The starting design is a 92-residue helical minibinder made against a bacterial target, the spore coat protein U domain-containing protein from Photorhabdus. The two sequences are these.

Target: MKGLRIWLMLPVLLLSGFNASAAYEECSLSDISIKSFKVNVVKYKWGDIDLKGAGTLLNKCNTPVGVQLKLSAYDSAGNAVLVDDFWPASINNIPPGEYDFSILSGTDGNEDMKTFKLIPISVKKWGS

Starting design: SEAIERLFYDLYRLLLRLRRVWNRTPGPTPEFERVLREIADLLRLLRRRGQSFEQARAYIDRLGAEPDERRFIEQVLRAFEEADREERARAQ

The two are predicted to dock like this:
């Protein structure tokens, strides 16, 4: 009878030995980086001015996540003249690894915009 | 004609704006719905001018949209084309 209780406890100890560190959900802004990007001011045939560009981000997380970016544009004096947030993959989760995206086509641009910054501002898992 | 070319250009600009609005704040926001209605109105005008969805696609293709922009534009145009087809079928 005593040996049977020991045998029953051994499977429980093996199950309780599950690696709890593997269950930790780990994805934060520090796991997202912008590898490269370029934004240009584009003038169209009939005089409209747009921002058009592309970039690549890296998802270092081990799970797909949605990423929100902030684009800021500055004039030659360093004044912010545009701040615009967007989800480069819309409502889709971005897989681990590199992800290429386009930037802000259809955004009203102007010729005063000289420099640009692009940073991650949010990480969110879409759906389930 | 130059007038028709301008209408296709306006359509392209509205489609890009629709994508930007969606990517800024996903969902059927008031701004998204407003731009979508403008696209619908413009597509109805183009149809009255004898222009097809294939002519719209051909013009937009010449403008050199990025791959993800092209995918979005195609999804939107396909949805409008399907809705138009269904409306015409009910009117028969």
């Amino acid at each position: 009878m005593k040996g049977l209780r020991i045998w029953l406890m051994l499977p429980v100890l093996l199950l309780s030995g599950f690696n709890a560190s593997a269950a930790y959900e780990e994805c934060s802004l520090s796991d997202i980086s912008i590898k490269s990007f370029k934004v240009n001011v584009v003038k169209y045939k009939w005089g409209d001015i747009d921002l058009k560009g592309a970039g690549t981000l890296l998802n270092k997380c081990n799970t797909p996540v949605g990423v929100q970016l902030k684009l800021s544009a500055y004039d030659s004096a360093g004044n912010a003249v545009l701040v615009d947030d967007f989800w480069p993959a819309s409502i889709n989760n971005i897989p681990p690894g590199e992800y290429d995206f386009s930037i802000l086509s259809g955004t009203d641009g102007n010729e005063d915009m000289k420099t640009f910054k692009l940073i991650p501002i949010s990480v969110k898992k879409w759906g389930s | 004609s130059e007038a028709i070319e301008r209408l296709f250009y306006d359509l392209y600009r509205l489609l890009l704006r629709l994508r930007r609005v969606w990517n800024r704040t996903p969902g059927p926001t008031p701004e998204f719905e407003r731009v979508l209605r403008e696209i619908a109105d413009l597509l109805r005008l183009l149809r009255r001018r004898g222009q097809s969805f294939e002519q719209a696609r051909a013009y937009i293709d010449r403008l050199g949209a990025e791959p993800d922009e092209r995918r979005f534009i195609e999804q939107v145009l396909r949805a409008f084309e399907e809705a138009d087809r269904e409306e015409r079928a009910r009117a028969q």

Helix 1 of the binder does most of the work. At its start, binder E5 forms a salt bridge with target K45, and binder R6 and Y9 lie against target W46. Midway, binder R13 pairs with target D50. Near its end, binder R20 and R24 both reach target D84, and in the loop that follows, binder P26 rests on target W87 and I91. A second, smaller patch comes from the loop before helix 4 and that helix's first turn, where binder G64, E66, D68 and E69 meet target K52, S102 and S105. The target surface is thus a mix: acidic strands, exposed aromatics, and a polar loop around S105.

Binding in this document is computed by a structure prediction model, as are the structures; no assay has measured any of it. Each variant is compared with the incumbent, the best design so far.

## Variant 1: R6F + R13E + P26W

All three edits fall on contact residues. In the incumbent, binder R6 lies against target W46, R13 pairs with target D50 and touches Y44, and P26 sits on target W87 and I91. The edits put an aromatic ring at 6, reverse the charge at 13 and place a bulky indole at 26.

The variant is predicted to impair binding severely, and the incumbent stays. The model gives no reliable placement for this binder, so new contacts can't be read. A likely contributor is R13E, which sets a negative charge facing acidic target residues, but the three edits aren't separated.

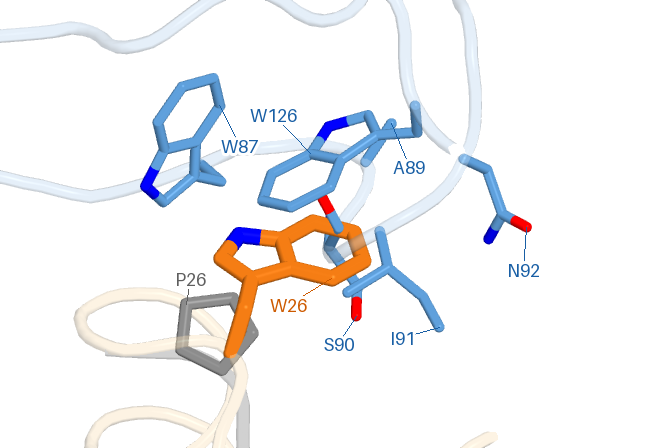
P26W, with the variant laid onto the earlier design's pose, near target W87, I91 and W126; the old side chain is gray, the new one orange and the target's residues blue. These views use one predicted model apiece and draw its polar contacts as dashes; the text counts only contacts that most of the models share.

## Variant 2: Y9F + R24H + P26Y

Binder Y9 touches target Y44, W46 and D48 and hydrogen-bonds to D48. Binder R24 forms a salt bridge with target D84, and P26 covers target W87 and I91. Y9F removes only a hydroxyl, R24H shortens a basic side chain, and P26Y adds a ring.

This combination is expected to reduce affinity, so the incumbent is kept. F9 keeps its neighbors but loses the hydrogen bond to target D48. H24 moves to target D85, and Y26 leaves W87 for I91 and W126. The lost polar contacts may explain the drop, though no single edit can be blamed.

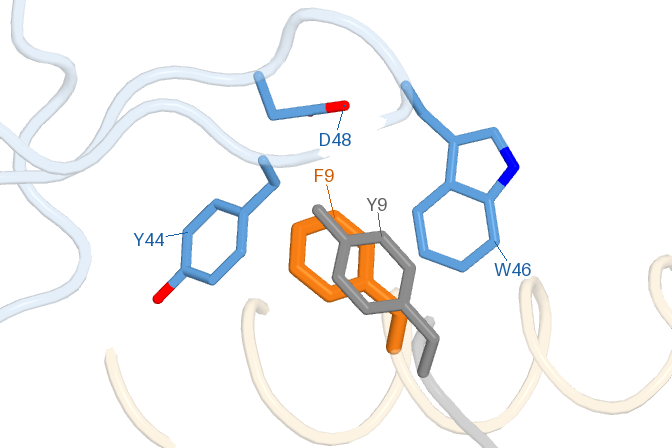
Y9F beside target Y44, W46 and D48.

## Variant 3: R6K

This single edit exchanges one positive side chain for another at the start of helix 1, where binder R6 lies along target W46.

Predicted binding is about unchanged, and the incumbent stays. K6 keeps the contact with target W46. Either long, basic chain seems able to cover that ring.

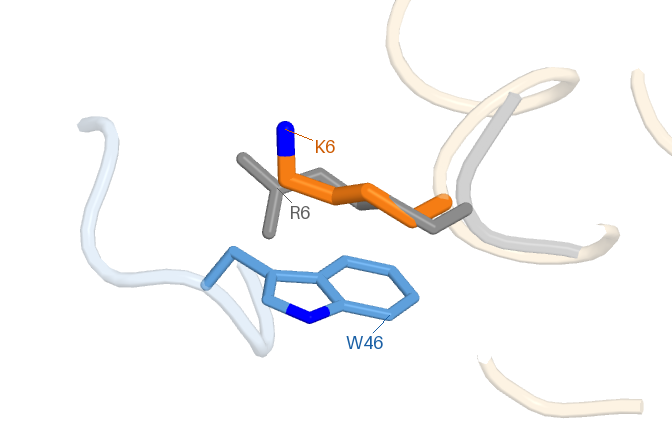
R6K against target W46.

## Variant 4: E5D + W22Y + N23R

Binder E5 pairs with target K45 and touches W46. Near the far end of helix 1, the side chain of W22 hydrogen-bonds to target S90, while N23 meets target W87 through a bond between the two backbones. The edits shorten the acid, trim the indole to a phenol and introduce a long basic chain.

The model expects no real change in affinity, and the incumbent remains. D5 only grazes target W46 and no longer reaches K45. Y22 still touches S90, and R23 gains target F86 and hydrogen bonds to S102. Gains at 23 may offset the loss at 5, but the contacts alone can't prove it.

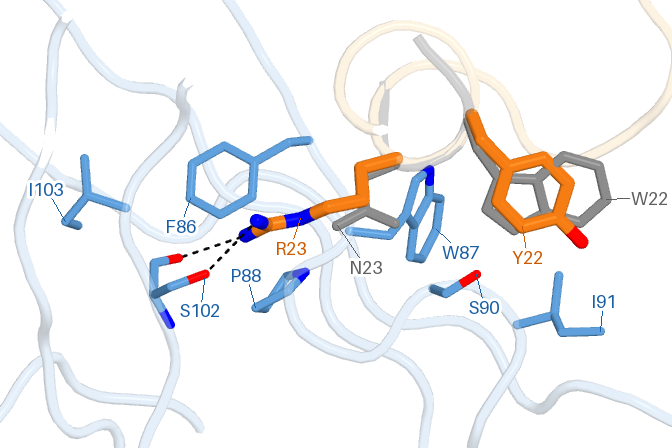
N23R and W22Y near target F86, W87, S90 and S102.

## Variant 5: E2W

Binder E2, near the start of the chain, has only marginal contact with target K45 and W46. The edit replaces its acid with a large aromatic.

The variant is predicted to bind about as well as the incumbent, which is not replaced. W2 does settle on target K45 and W46, yet binder E69 loses its hydrogen bond to target S105. Extra aromatic surface at this edge appears to bring little net benefit.

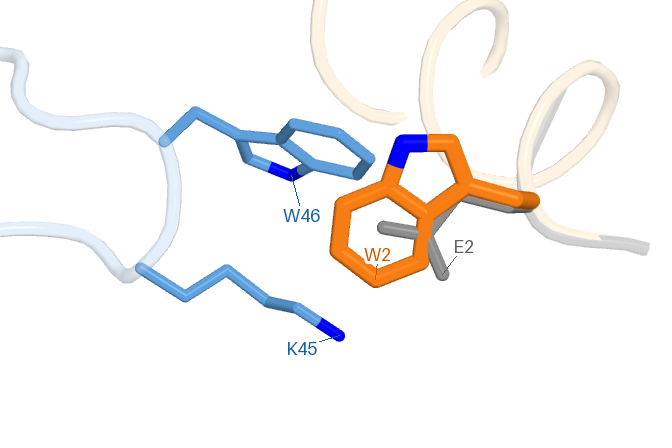
E2W, with the old binder laid onto the new pose, near target K45 and W46.

## Variant 6: R19H

Binder R19, in the second half of helix 1, hydrogen-bonds to target S102. The edit swaps this long, charged chain for a shorter ring.

Alone, R19H is predicted to improve binding, and it is carried forward. H19 gives up S102 and rests on target L104. Nearby, binder R13 adds a salt bridge with target D108, and R20 trades its salt bridge with D84 for one with D50. A plausible reason is that the compact ring suits the nonpolar L104 better than a long charged chain.

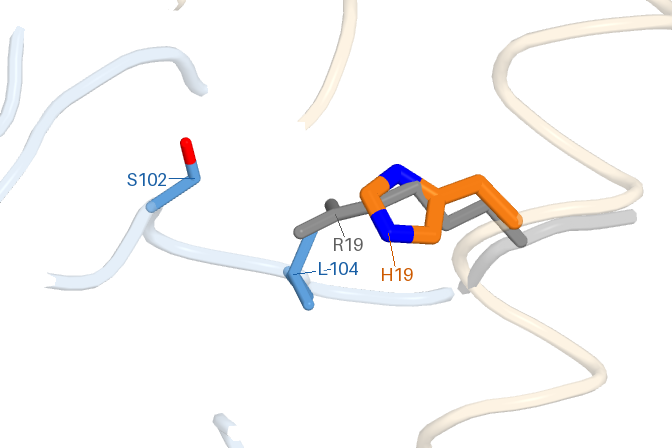
R19H near target S102 and L104.

## Variant 7: R6K + Y9H + E66L

R6K returns, now with two partners. Binder R6 still lies on target W46, Y9 touches Y44, W46 and D48 with a hydrogen bond to D48, and E66, in the loop before helix 4, sits against target S102. Y9H exchanges one polar ring for another, and E66L turns an acid into a greasy side chain.

Together the edits are predicted to strengthen binding, and all three join the incumbent. K6 and H9 keep their predecessors' contacts, and L66 still meets S102. Binder R13 now also pairs with target D48. Removing the negative charge at 66 may help, but the combination doesn't show which edit matters.

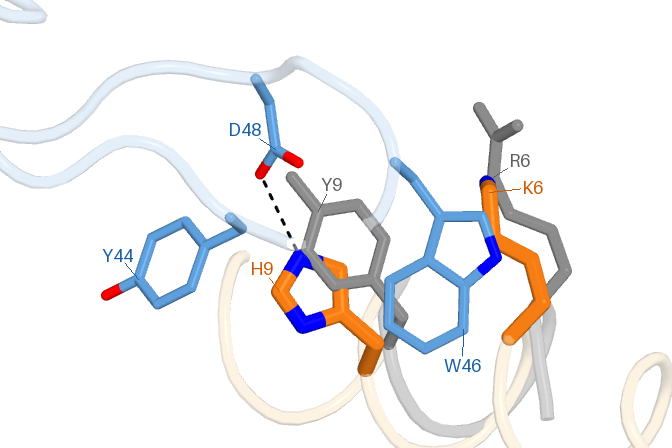
Y9H and R6K near target Y44, W46 and D48.

## Variant 8: R17K + N23Q + F80L

Only one of these positions holds the target firmly: binder N23 bonds to the W87 backbone and touches target S90 and L104. Binder R17 and F80, the latter in helix 4, have no lasting target contact. The edits keep the charge at 17, lengthen the amide at 23 and trade an aromatic for an aliphatic at 80.

The variant is expected to enhance affinity, and all three edits are carried forward. The binder shifts on the target. Q23 keeps the backbone pairing with W87, touches target F86, and its side chain bonds to the backbones of P88, S102 and L104. The longer amide's wider reach is a reasonable explanation, though the other edits can't be excluded.

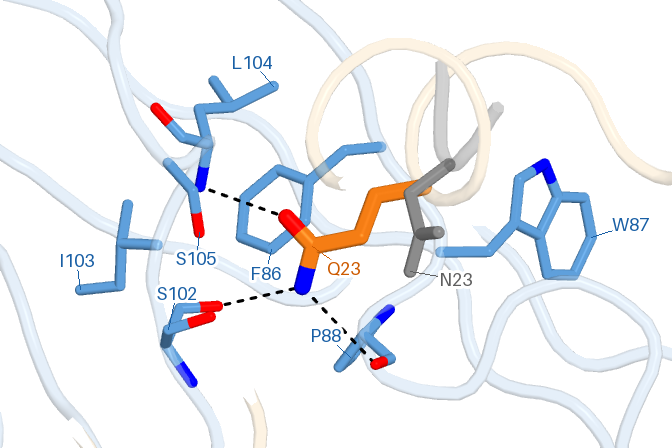
N23Q near target F86, W87, P88, S102 and L104.

## Variant 9: L66H

Binder L66 now touches target K52, A54 and S102. This edit tests a polar ring in its place.

On its own, L66H is predicted to weaken binding, and the incumbent stays. H66 keeps only A54, losing K52 and S102. The spot seems to favor a nonpolar side chain over this polar one.

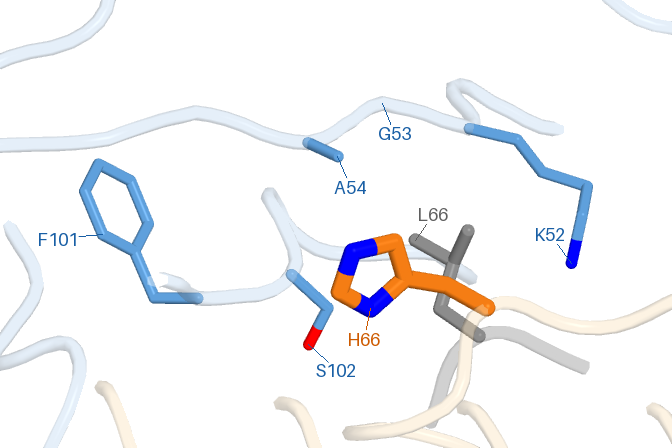
L66H near target K52, A54 and S102.

## Variant 10: L7A + T25R + E38Q

None of these binder residues, two near helix 1's ends and one in helix 2, touches the target. L7A removes nonpolar bulk, T25R adds a positive charge and E38Q removes a negative one.

Even so, the model predicts a large loss of binding, and the incumbent is retained. The new residues don't touch the target either, while binder H19 loses its contacts with S105. The contacts don't explain so large a fall; weaker packing inside the binder after L7A is one possibility.

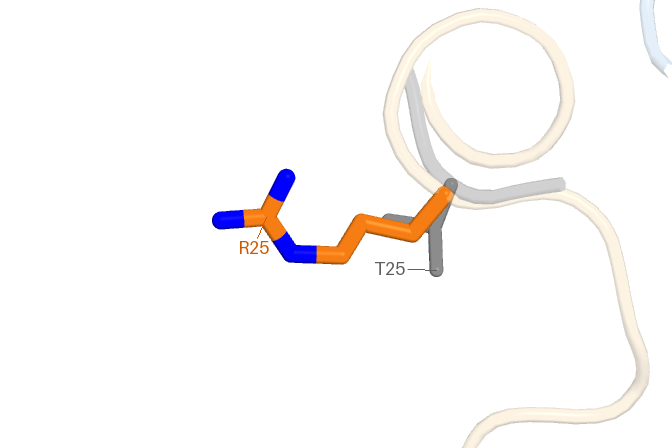
T25R, with no target residue close enough to be drawn.

## Variant 11: E5R + K17V + L66S

Binder E5 pairs with target K45 and covers W46, K17 just brushes S105, and L66 spans K52, A54 and S102. The edits reverse a charge, remove another and shrink a nonpolar side chain to a small polar one.

Affinity is expected to fall, and the incumbent holds. R5 still covers W46 but now sits near the like-charged K45, V17 gains target G106, and S66 has only slight contact with S102. Charge repulsion at 5 and lost nonpolar surface at 66 both fit the result, without being separated.

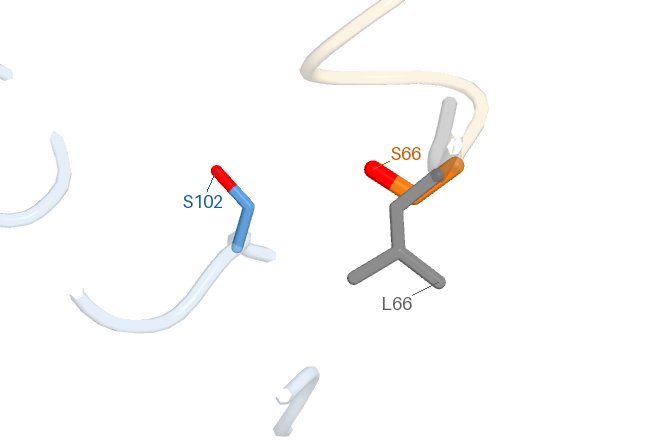
L66S, with the old binder laid onto the new pose, near target S102.

## Variant 12: L63M + A65V + R90A

These edits lie mostly off the interface. Binder L63, in helix 3, is only marginally near target K52; A65 and R90 touch nothing on the target.

Predicted binding stays level, and so does the incumbent. M63 reaches target Y44, but L66 loses K52. That exchange may roughly balance, and V65 and A90 remain clear of the target.

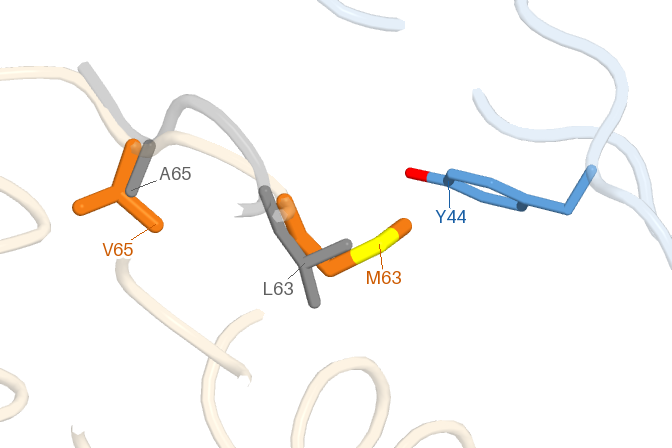
L63M and A65V near target Y44.

## Variant 13: E5D + K6R + H9Y

Two edits here restore starting residues. Binder E5 bridges to target K45, K6 lies on W46, and H9 touches Y44, W46 and D48 with a hydrogen bond to D48.

The model sees little difference in binding, and the incumbent stays. D5 again falls short of K45, while R6 and Y9 reproduce the contacts of K6 and H9. Lysine or arginine at 6, and histidine or tyrosine at 9, look close to interchangeable here.

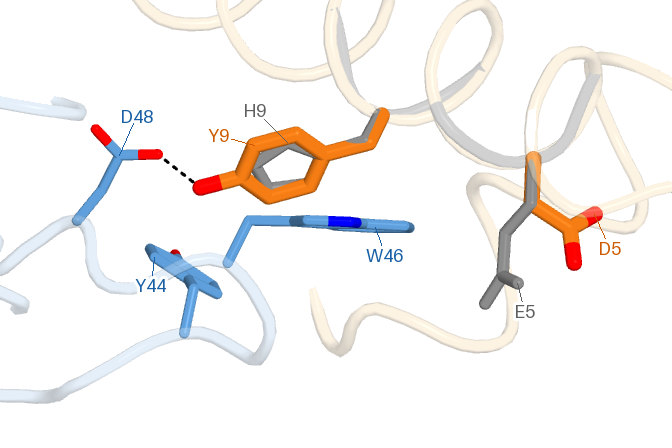
H9Y and E5D, with the old binder laid onto the new pose, near target Y44, W46 and D48.

## Variant 14: R13I + R20H + W22F

Binder R13 forms salt bridges with target D48, D50 and D108. R20 lies on L104, S105 and T107 and bonds to the S105 backbone, while W22 covers S90 and I91 and its backbone bonds to S90. The edits remove a charge, shorten a basic chain and shrink an aromatic.

The combination is predicted to weaken binding greatly, leaving the incumbent in place. The binder shifts: I13 touches only target Y44, H20 turns to D84 and L104, and F22 keeps S90 but not I91. Losing the positive charge beside three acids is a likely factor, not an isolated one.

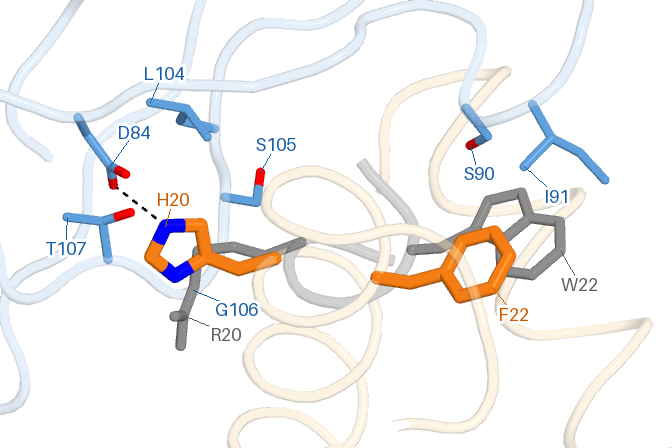
R20H and W22F near target D84, S90, I91, L104 and T107.

## Variant 15: L16N

Binder L16, on helix 1, rests on target S105 and G106. The edit replaces its nonpolar side chain with a polar amide of similar size.

This one edit is predicted to impair binding severely, and the incumbent stays. N16 merely skims target D50 and L104, the binder shifts, and H19 loses S105. The position seems to need a nonpolar side chain.

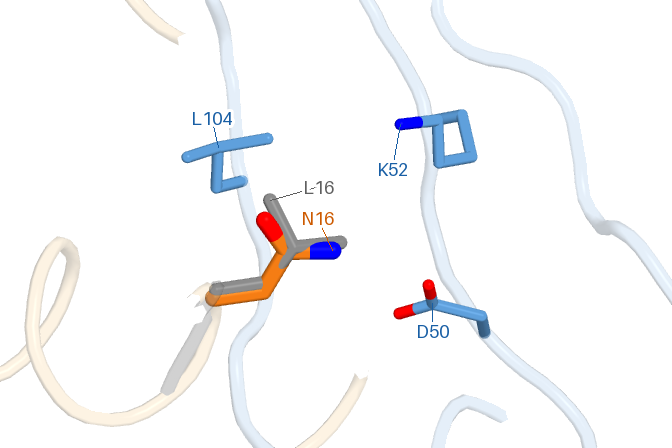
L16N, with the old binder laid onto the new pose, near target D50, K52 and L104.

## Variant 16: R13S + R20Q + D68S

Three polar anchors change at once. Binder R13 bridges to target D48, D50 and D108; R20 covers L104, S105 and T107; and D68, in helix 4, touches F101 and hydrogen-bonds to S102. Each edit swaps a charge for a neutral polar group.

Predicted affinity is about the same, and the incumbent is kept. S13 has little contact left, but Q20 bonds to T107 and the G106 backbone, and S68 still bonds to the S102 backbone. Neutral hydrogen-bonding groups may compensate for the lost charges.

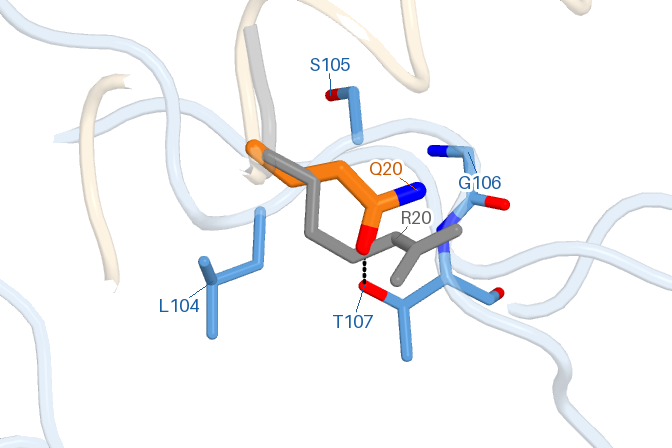
R20Q, with the old binder laid onto the new pose, near target L104, S105, G106 and T107.

## Variant 17: K6M + R13Y + H19Q

Binder K6 lies on target W46, R13 bridges to D48, D50 and D108, and H19 bonds to S105. The edits remove two basic side chains and replace the histidine ring with an amide.

The variant is expected to reduce affinity drastically, and the incumbent remains. With no trustworthy placement from the model, new contacts can't be described. The loss of positive charge near the acidic strands may contribute, but the edits can't be untangled.

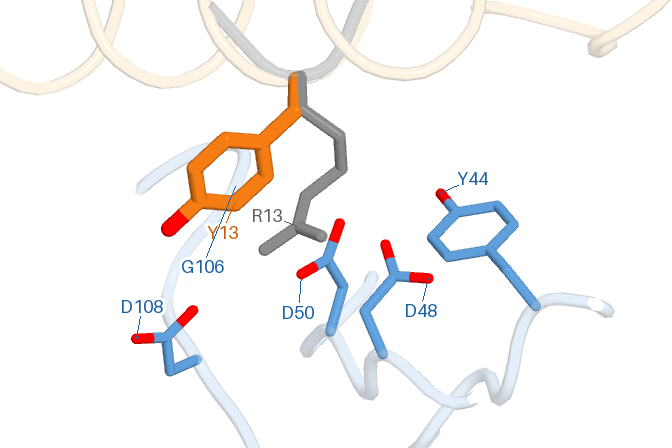
R13Y, with the variant laid onto the earlier design's pose, near target Y44, D48, D50 and D108.

## Variant 18: E2Y + Y12L + R13V

Binder E2 now pairs with target K45, Y12 sits at the edge of Y44, and R13 bridges to D48, D50 and D108. The edits replace an acid, a phenol and a base with a phenol and two aliphatics.

Binding is predicted to suffer a large loss, and the incumbent stands. Y2 moves onto target W46, L12 touches nothing, and V13 only nears D48 and G106. A nonpolar side chain at 13 can't answer the acidic residues there, a probable but unisolated cause.

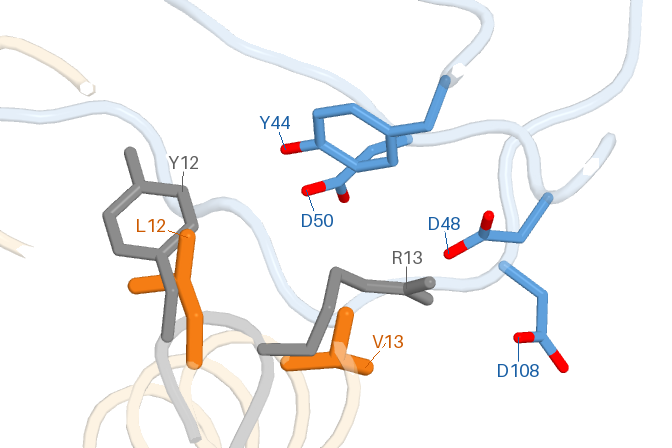
R13V and Y12L near target Y44, D48, D50 and D108.

## What this target wants

The overall best is the incumbent set by variant 8, carrying R6K, Y9H, R17K, R19H, N23Q, E66L and F80L. It is predicted to bind far more strongly than the starting design.

Final design: SEAIEKLFHDLYRLLLKLHRVWQRTPGPTPEFERVLREIADLLRLLRRRGQSFEQARAYIDRLGALPDERRFIEQVLRALEEADREERARAQ

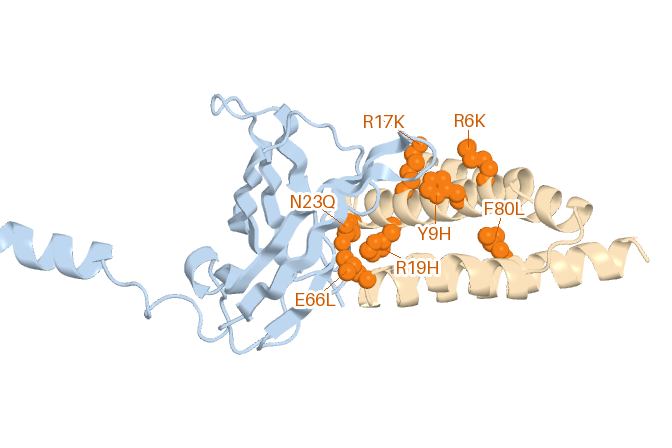
The whole final complex, with the target pale blue, the binder pale orange and the side chains that differ from the start shown as orange spheres.

The predictions favor a helix 1 whose chemistry changes along its length. At binder 6, a long basic chain over target W46 serves, and lysine and arginine look equivalent. At 9, a polar ring that can bond to target D48 is favored. At 5, glutamate reaches target K45; aspartate costs little in company, while a reversed charge appears only in a losing combination.

Binder 13 faces target D48, D50 and D108, so arginine is the natural choice. Acidic, aliphatic and aromatic replacements all occur in badly losing combinations, yet serine is tolerated alongside other edits, so the positive charge isn't strictly required. Binder 16 gives a clearer lesson: keep it nonpolar against target S105 and G106. Histidine at 19 is favored over arginine, and at 20 either arginine or glutamine can serve the polar loop around target T107. A long amide at 23 suits the target backbone near W87 and S102.

In the second patch, leucine at 66 is favored over histidine, and probably over serine, against target K52, A54 and S102. Proline at 26 is the safer choice, since larger rings there appear only in losing combinations. Finally, residues away from the target still deserve care: the combination containing L7A fares very badly without any direct contact to explain it.